# A nanobody against the helical face of 4957_t:CDS:1

A lysine stood out on the target's helical surface, with the starting nanobody's phenylalanines resting against it and an asparagine hydrogen-bonded to it. The target was 4957_t:CDS:1 from Glomeromycetes, possibly just one domain of that protein. All structures and binding changes described here were computed, and none was measured.

Target sequence: MNPSTTLEFMKSCAESSAACINCAQNMRDEGCAQQCRTNAALADCAEKLIALNAPQAINVAQLTIESAKHCNEICCQHQNEHCQACSQAAKNLAESLTHYQTLIKGTH

Starting nanobody: QVQLVESGGGLVQAGGSLRLSCAASGRNFRILFMGWFRQAPGKERDIVAAIFPKVGKTYYADSVKGRFTISRDNAKNTVYLQMNSLKPEDTAVYYCNADAFGLGSNPFDDSWGQGTQVTVSS

Computed backbone of the complex, before any changes:
């Protein structure tokens, strides 16, 4: 896998984690805030495993895709800037990690 | 908007050392990624080294592993590239890149510095 492609997957993880932490800190809906914290934790783990080229990264990426889709769905229902940023970053993360899995599976 | 100011380039003999720095400035932002890229004449811009501050990971291109070290100063939002054992093949324009998170309608900022020339004579 191309080094600059690897960095883009890691960037999408970092962006989603940052946006979701910010959203959770500024949100009154505790259910949404907890999902944002969960997504940030999975994104951080995915970022680290991708950086290590660990075989476990494909499985964590799948969990993170599922979490990110859920985070996008619930955050897009809130109109404030924090939630919109989190929703967009989560959508981008799910798309990015789906691409990551395709590339990893395609190299086997 | 995050602005990046690079310094430290120049001319050096093979085997020598240079230290590049890149200072990020702006309003109400957090650095998610900072990295050094280089572009030799007629070549594409390639990654040299990067740092992801939150997860604490650094990355190095194979061609520079063991010779170059990326580090950062959190208090100044500044990254450094210590370049040792320089080779003529390291001759390029070196660019700083940062990905930052801020608030607003476009919360993500992917910024590039102006570039600094590094020339390694044989």
């Amino acid at each position: 896998m191309n080094p600059s492609t690897t960095l883009e997957f890691m960037k999408s993880c970092a962006e989603s984690s940052a946006a979701c932490i910010n959203c959770a800190q500024n949100m009154r809906d505790e259910g949404c805030a907890q999902q944002c914290r969960t997504n940030a934790a999975l994104a951080d783990c995915a970022e680290k495993l991708i950086a290590l080229n660990a075989p476990q990264a494909i499985n964590v990426a799948q969990l993170t895709i599922e979490s990110a889709k859920h985070c996008n769905e619930i955050c897009c229902q809130h109109q404030n800037e924090h939630c919109q940023a989190c929703s967009q970053a989560a959508k981008n993360l799910a798309e990015s990690l789906t691409h990551y899995q395709t590339l990893i599976k395609g190299t086997h | 908007q995050v602005q990046l100011v690079e310094s430290g380039g120049g001319l050096v003999q093979a085997g020598g050392s240079l230290r590049l720095s890149c200072a990020a400035s702006g309003r109400n932002f957090r650095i998610l990624f900072m990295g050094w890229f280089r572009q030799a004449p007629g070549k594409e811009r390639d990654i040299v080294a990067a740092i992801f501050p939150k997860v604490g990971k650094t990355y190095y291109a194979d061609s520079v592993k063991g010779r170059f070290t990326i580090s950062r100063d959190n208090a100044k939002n500044t990254v450094y590239l210590q370049m040792n054992s320089l080779k003529p093949e390291d001759t390029a324009v070196y660019y700083c890149n940062a990905d930052a998170f801020g608030l607003g309608s476009n919360p993500f900022d992917d910024s590039w510095g102006q570039g600094t020339q590094v020339t390694v004579s044989s």

Numbering runs sequentially along each chain, without an antibody scheme. Each round made substitutions in the baseline, the best design up to that point.

## The helix around target K11 and A18

In round 1, according to the structural model, R30K, F33Q, A50D and V55I greatly decreased binding. The variant could not be placed reliably on the target. Binder F33 in CDR1 had rested against target L7 and K11, and A50 in CDR2 had grazed L7. Putting a polar and a charged group near that leucine may have been costly, though neither was tested alone.

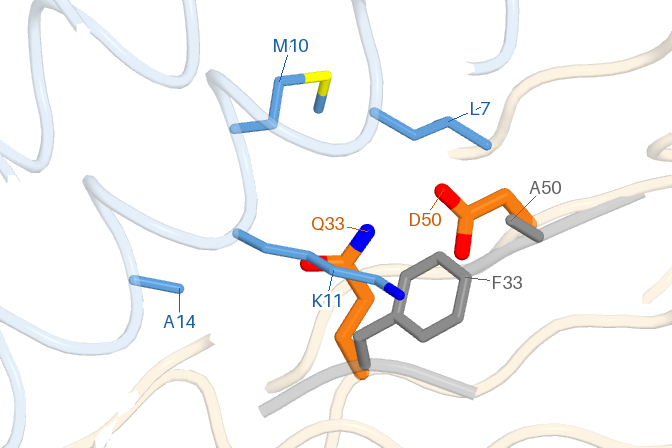
F33Q and A50D overlaid on the earlier pose near target L7, M10, K11 and A14, with old side chains gray, new ones orange and target residues blue. Here and below, any dashes link polar atoms that lie close in one sampled model; the text follows the consensus of the predictions, so the two can differ.

For F101E and D110F in round 2, predicted binding was far lower, with no dependable pose. Binder F101 in CDR3 had covered target A18, A19 and N22, while D110 had only brushed K11. Alanines leave a low, nonpolar patch on a helix, which plausibly suits a flat ring better than a carboxylate.

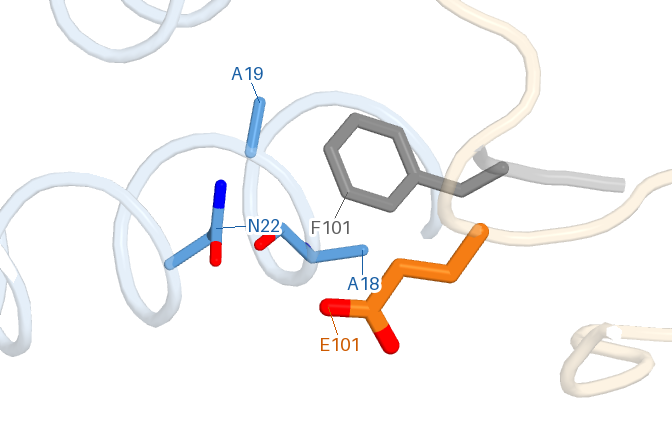
F101E overlaid on the earlier pose beside target A18, A19 and N22.

## CDR1 and the surrounding contacts

Once L32F, K57R, P107L and D110S were made in round 3, the binder was expected to grip much more loosely than the baseline. Binder L32 had lain across target A14, E15 and A18, K57 against A51, and P107 against A85. With all these sites changed and the new pose uncertain, the cause could not be located.

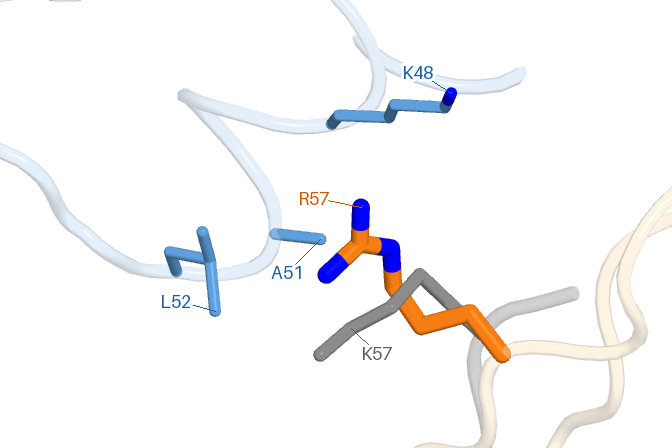
K57R overlaid on the earlier pose near target K48, A51 and L52.

The model indicated that L32T and G104R, in round 4, decreased binding. It offered no trustworthy arrangement for the complex. Threonine is shorter and more polar than leucine and might have covered target A14 and A18 less well. Arginine could in principle have paired with target E81, which binder G104 had skimmed, but it also removed glycine's flexibility from CDR3.

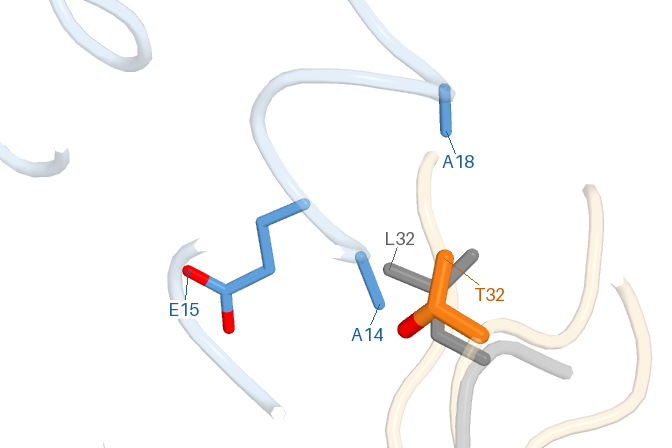
L32T beside target A14, E15 and A18.

For R30K, L32I, Y59N and F108W in round 5, computed binding was much lower, and the pose was unresolved. Binder Y59 had met target P3, and F108 had met E15 and A89. Asparagine removed one aromatic surface and tryptophan enlarged the other, so either lost contact or crowding could have contributed.

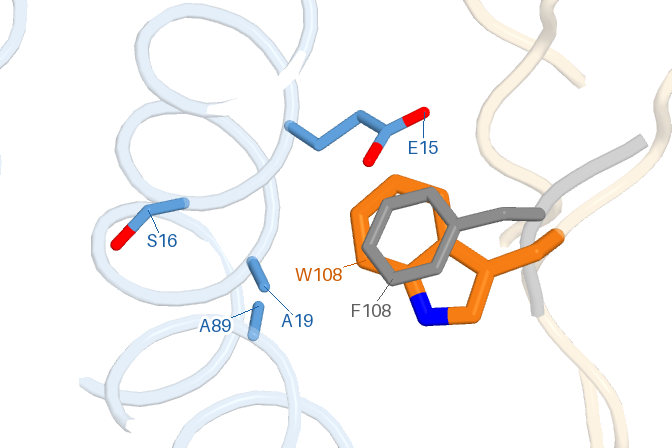
F108W near target E15, S16, A19 and A89.

## CDR2 beside target M10 and A51

With R30G and F52Y made in round 6, the predicted grip was far looser than the baseline's, and no convincing complex emerged. Binder R30 had only grazed target A18, whereas F52 had nestled against L7, M10 and K11. An added hydroxyl may have fitted poorly in that largely nonpolar spot, although glycine could also have loosened CDR1.

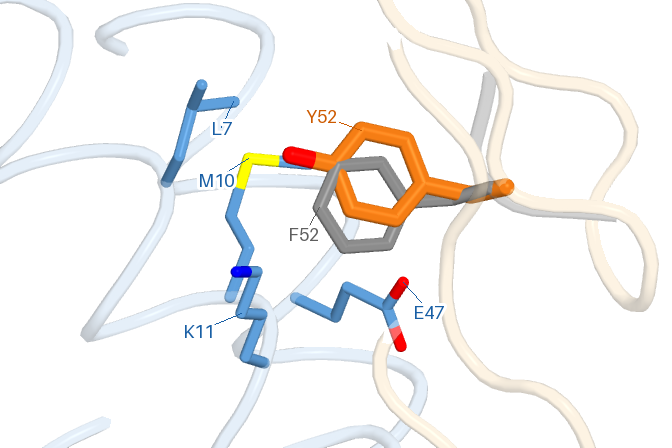
F52Y overlaid on the earlier pose among target L7, M10, K11 and E47.

According to the model, K57Y and S105N in round 7 greatly increased binding. Binder K57 had contacted target A51, and Y57 kept that contact while also reaching M10. Aromatic rings sit well against methionine, so bridging the two residues was a plausible source of the gain. N105 made only a glancing contact with target E81, but its share was not isolated. Both substitutions entered the baseline.

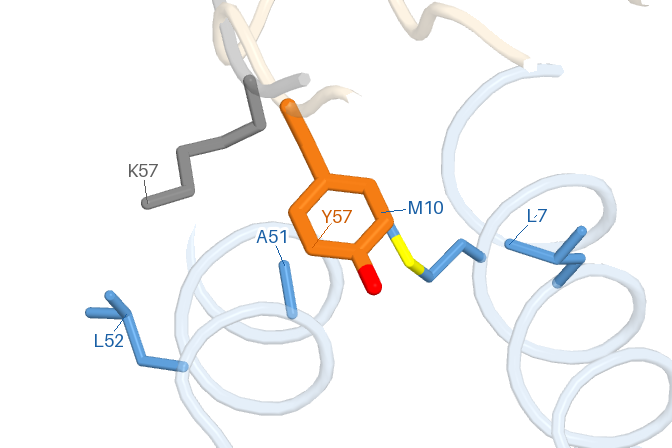
K57Y near target L7, M10, A51 and L52.

For F52V and D99T in round 8, predicted binding was far lower than for this new baseline, with no reliable placement. Valine was probably too short to span target L7, M10 and K11 as binder F52 had. Replacing D99 removed a negative charge close to target E15, but any relief from that repulsion did not rescue the pair.

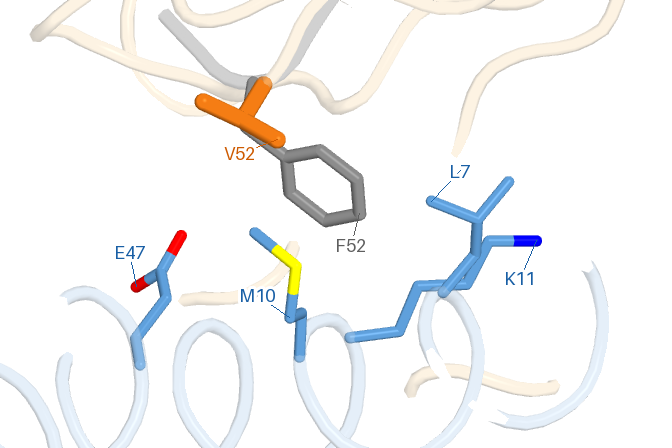
F52V overlaid on the earlier pose among target L7, M10, K11 and E47.

After F33K, K54R, V55I and F101L in round 9, the binder was expected to hold much more loosely than the baseline. Its position was uncertain. Binder K54 had hydrogen-bonded to target S17 and formed a salt bridge with D44, while V55 had leaned on E47 and K48. Those substitutions preserved side-chain character. The others removed aromatic rings and put a positive charge where F33 had met target K11, making them likelier suspects.

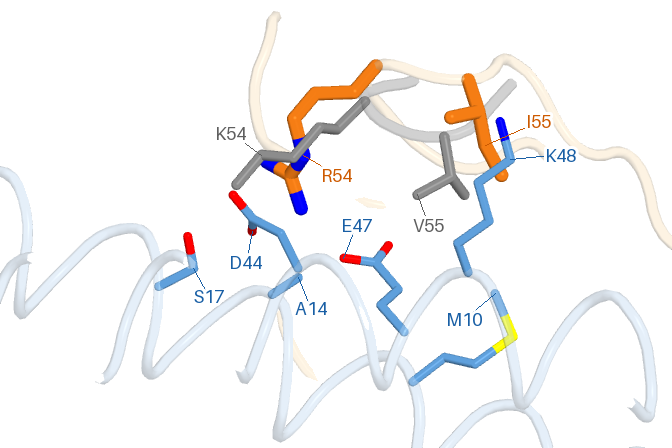
K54R and V55I overlaid on the earlier pose near target M10, S17, D44, E47 and K48.

In the model, round 10's Y57P and G104D sharply decreased binding and left no credible pose. Proline removed the ring that had linked target M10 and A51, and it constrained the CDR2 backbone. Aspartate at binder position 104 also risked repelling target E81.

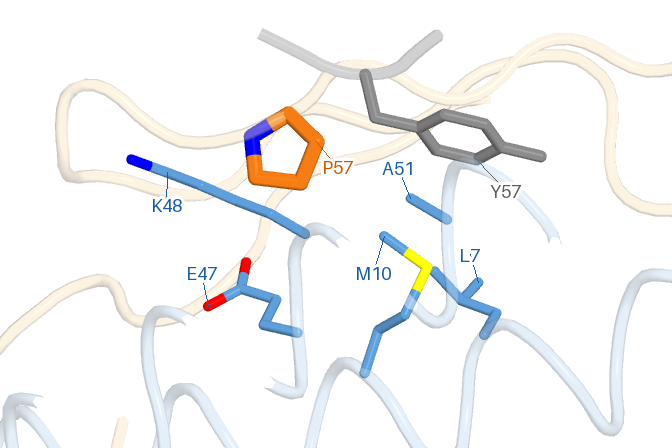
Y57P near target L7, M10, E47, K48 and A51.

## CDR3 and the region around target N22

For L32I, F33W, F101V and F108I in round 11, computed binding was much lower. Binder W33 still met target K11, but I32 no longer reached A18 and V101 fell short of N22. I108 lost the contacts that F108 had made with E15, A19 and A89, and binder D99 came away from E15. All the new side chains were hydrophobic, which suggested that reach and shape mattered as well.

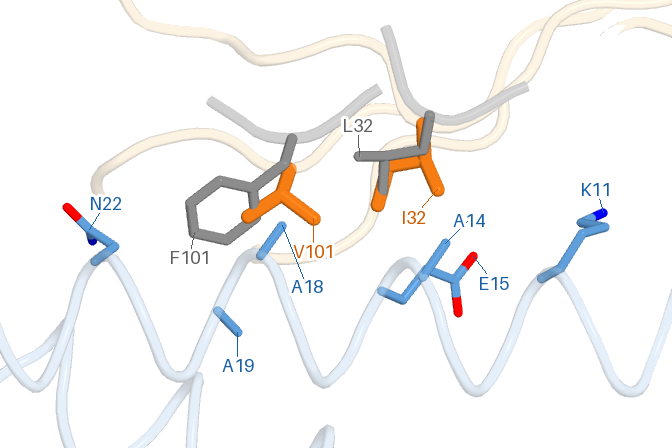
L32I and F101V along target K11, A14, E15, A18, A19 and N22.

Once K54R, T58R, L103I and P107R were made in round 12, the binder was predicted to grip more tightly than the baseline. Binder R54 kept the hydrogen bond to target S17 and the salt bridge to D44. R58 made no lasting contact, and R107 gave up proline's contact with A85.

The new interactions lay in CDR3. The backbone of I103 hydrogen-bonded to target N22, which L103 had only brushed. Unchanged binder N106 also bonded to N22 and settled against E81 and H82. The loop may have shifted to use N22's amide, which can both donate and accept hydrogen bonds. No single substitution could be credited, and all four were carried forward.

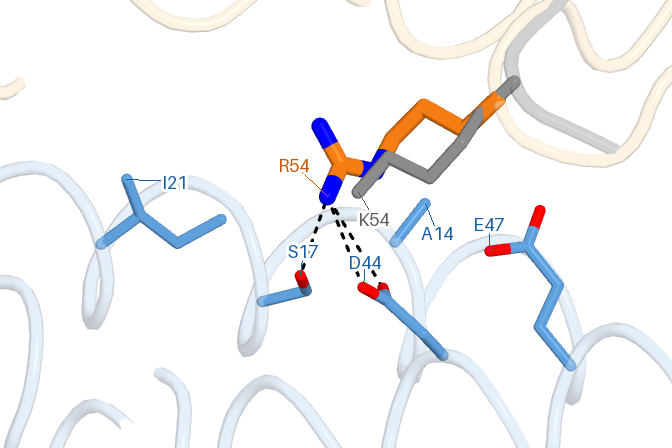
K54R near target A14, S17, I21, D44 and E47.

## The rings facing target K11 and L7

According to the model, F33L and F101L in round 13 strongly decreased binding, leaving the pose in doubt. Binder F33 had lain against target K11, and F101 across A18, A19 and N22. Leucine kept both positions nonpolar but lacked the broad face of a ring, which may have been needed at either.

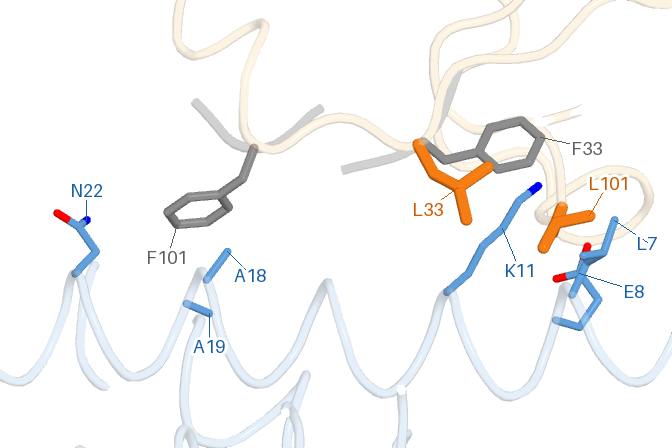
F101L and F33L overlaid on the earlier pose near target L7, K11, A18, A19 and N22.

For F33G and F108L in round 14, predicted binding was far lower, again without a dependable structure. Glycine left no side chain to meet target K11. Leucine may have covered target E15 and A89 less fully than binder F108, consistent with the contacts isoleucine had lost there.

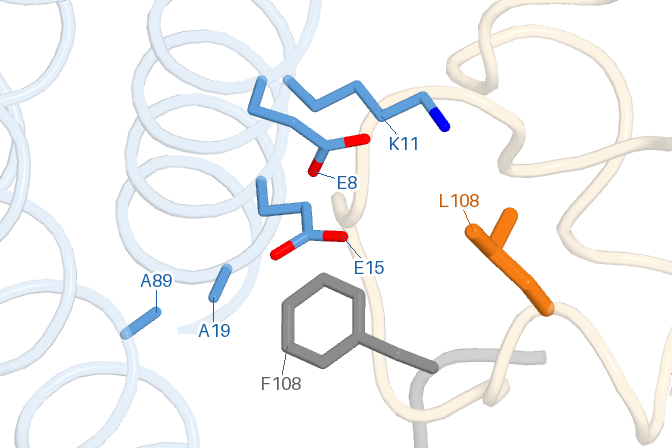
F108L overlaid on the earlier pose near target E8, K11, E15, A19 and A89.

With F33Y and Y59F in round 15, the expected grip was looser than the baseline's. Binder F59 kept the tyrosine's contacts with target P3 and L7, whereas Y33 no longer held steadily against K11. That pointed toward position 33, although the hydroxyl lost at 59 could also have mattered.

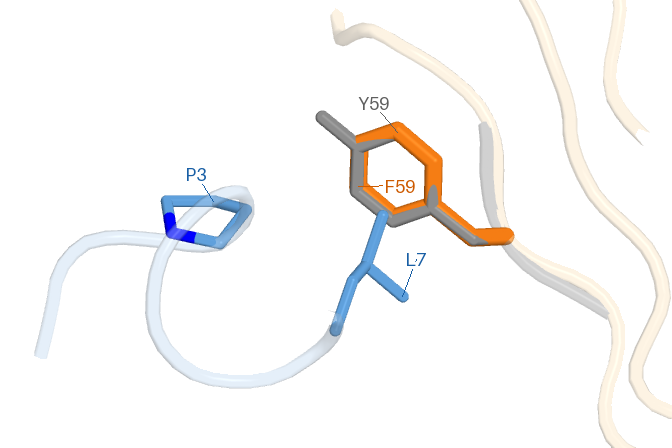
Y59F beside target P3 and L7.

## Polar contacts near target E81 and E15

The model predicted that Y57Q and N106D, in round 16, greatly decreased binding. Binder Q57 touched target A51 but lost M10. D106 retained the hydrogen bond to target N22 and the contact with H82, but brought a negative charge close to E81. The backbone bond from binder I103 to N22 also disappeared. A new contact between binder F52 and target E47 apparently did not compensate.

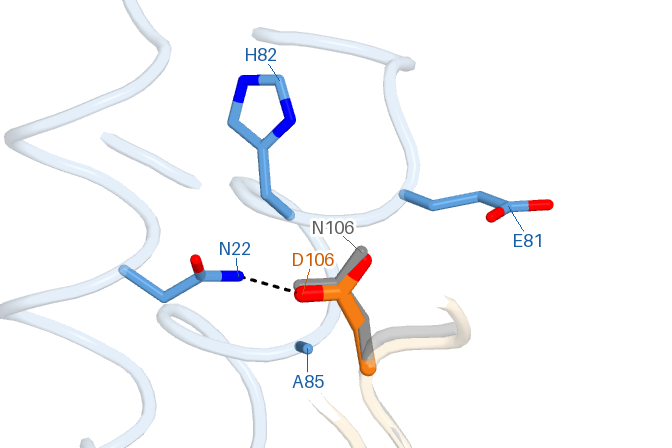
N106D among target N22, E81, H82 and A85.

For D99N and F101L in round 17, computed binding was much lower. Binder N99 removed the like-charge pairing with target E15 but also lost steady contact with the target. L101 kept A18 while losing A19 and N22. Binder N106 left E81 to lie against A19 and N22, bonding to A19's backbone. Lost coverage may have outweighed any electrostatic benefit.

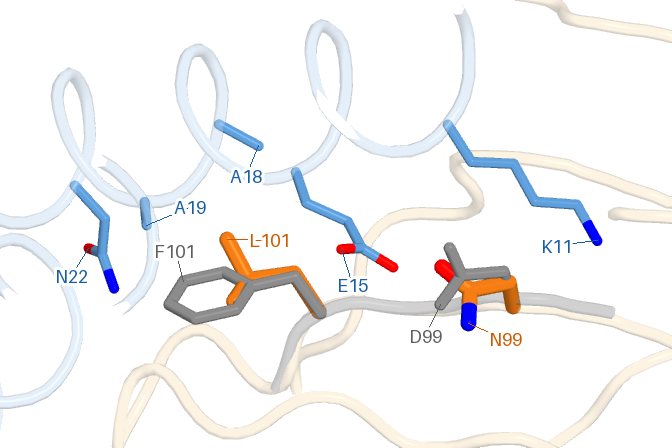
F101L and D99N near target K11, E15, A18, A19 and N22.

## The final design

The best design overall came from round 12 and carried K54R, K57Y, T58R, L103I, S105N and P107R. It was predicted to bind far better than the starting nanobody, with a confidently modelled interface.

Final sequence: QVQLVESGGGLVQAGGSLRLSCAASGRNFRILFMGWFRQAPGKERDIVAAIFPRVGYRYYADSVKGRFTISRDNAKNTVYLQMNSLKPEDTAVYYCNADAFGIGNNRFDDSWGQGTQVTVSS

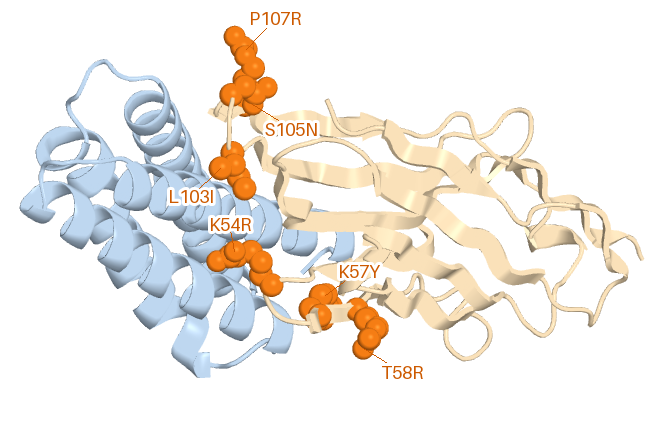
The final complex, with the target pale blue, the binder pale orange and side chains that differ from the start as orange spheres.

## What the target wants from a binder

The predictions favored broad nonpolar coverage of the target's helices. Binder F52 covered target L7, M10 and K11, F33 met K11, F101 spanned A18, A19 and N22, and F108 joined E15 to A89. Tyrosine at 57 linked M10 to A51, and an aromatic ring at 59 met P3 and L7. L32 covered A14, E15 and A18, while V55 lay against E47 and K48.

Around those contacts, they favored lysine or arginine at binder position 54 for target S17 and D44. They also favored a CDR3 that hydrogen-bonded to target N22 through the backbone at 103 and a neutral amide at 106.

Because substitutions always came in groups, the cautions are inferences. The predictions argued against shrinking the contacting rings, adding a hydroxyl at binder position 33 or 52, or placing acids near target E81. Even the apparent clash between binder D99 and target E15 was no easy opening, since both designs that removed it, each with a ring lost as well, were predicted to bind far less well.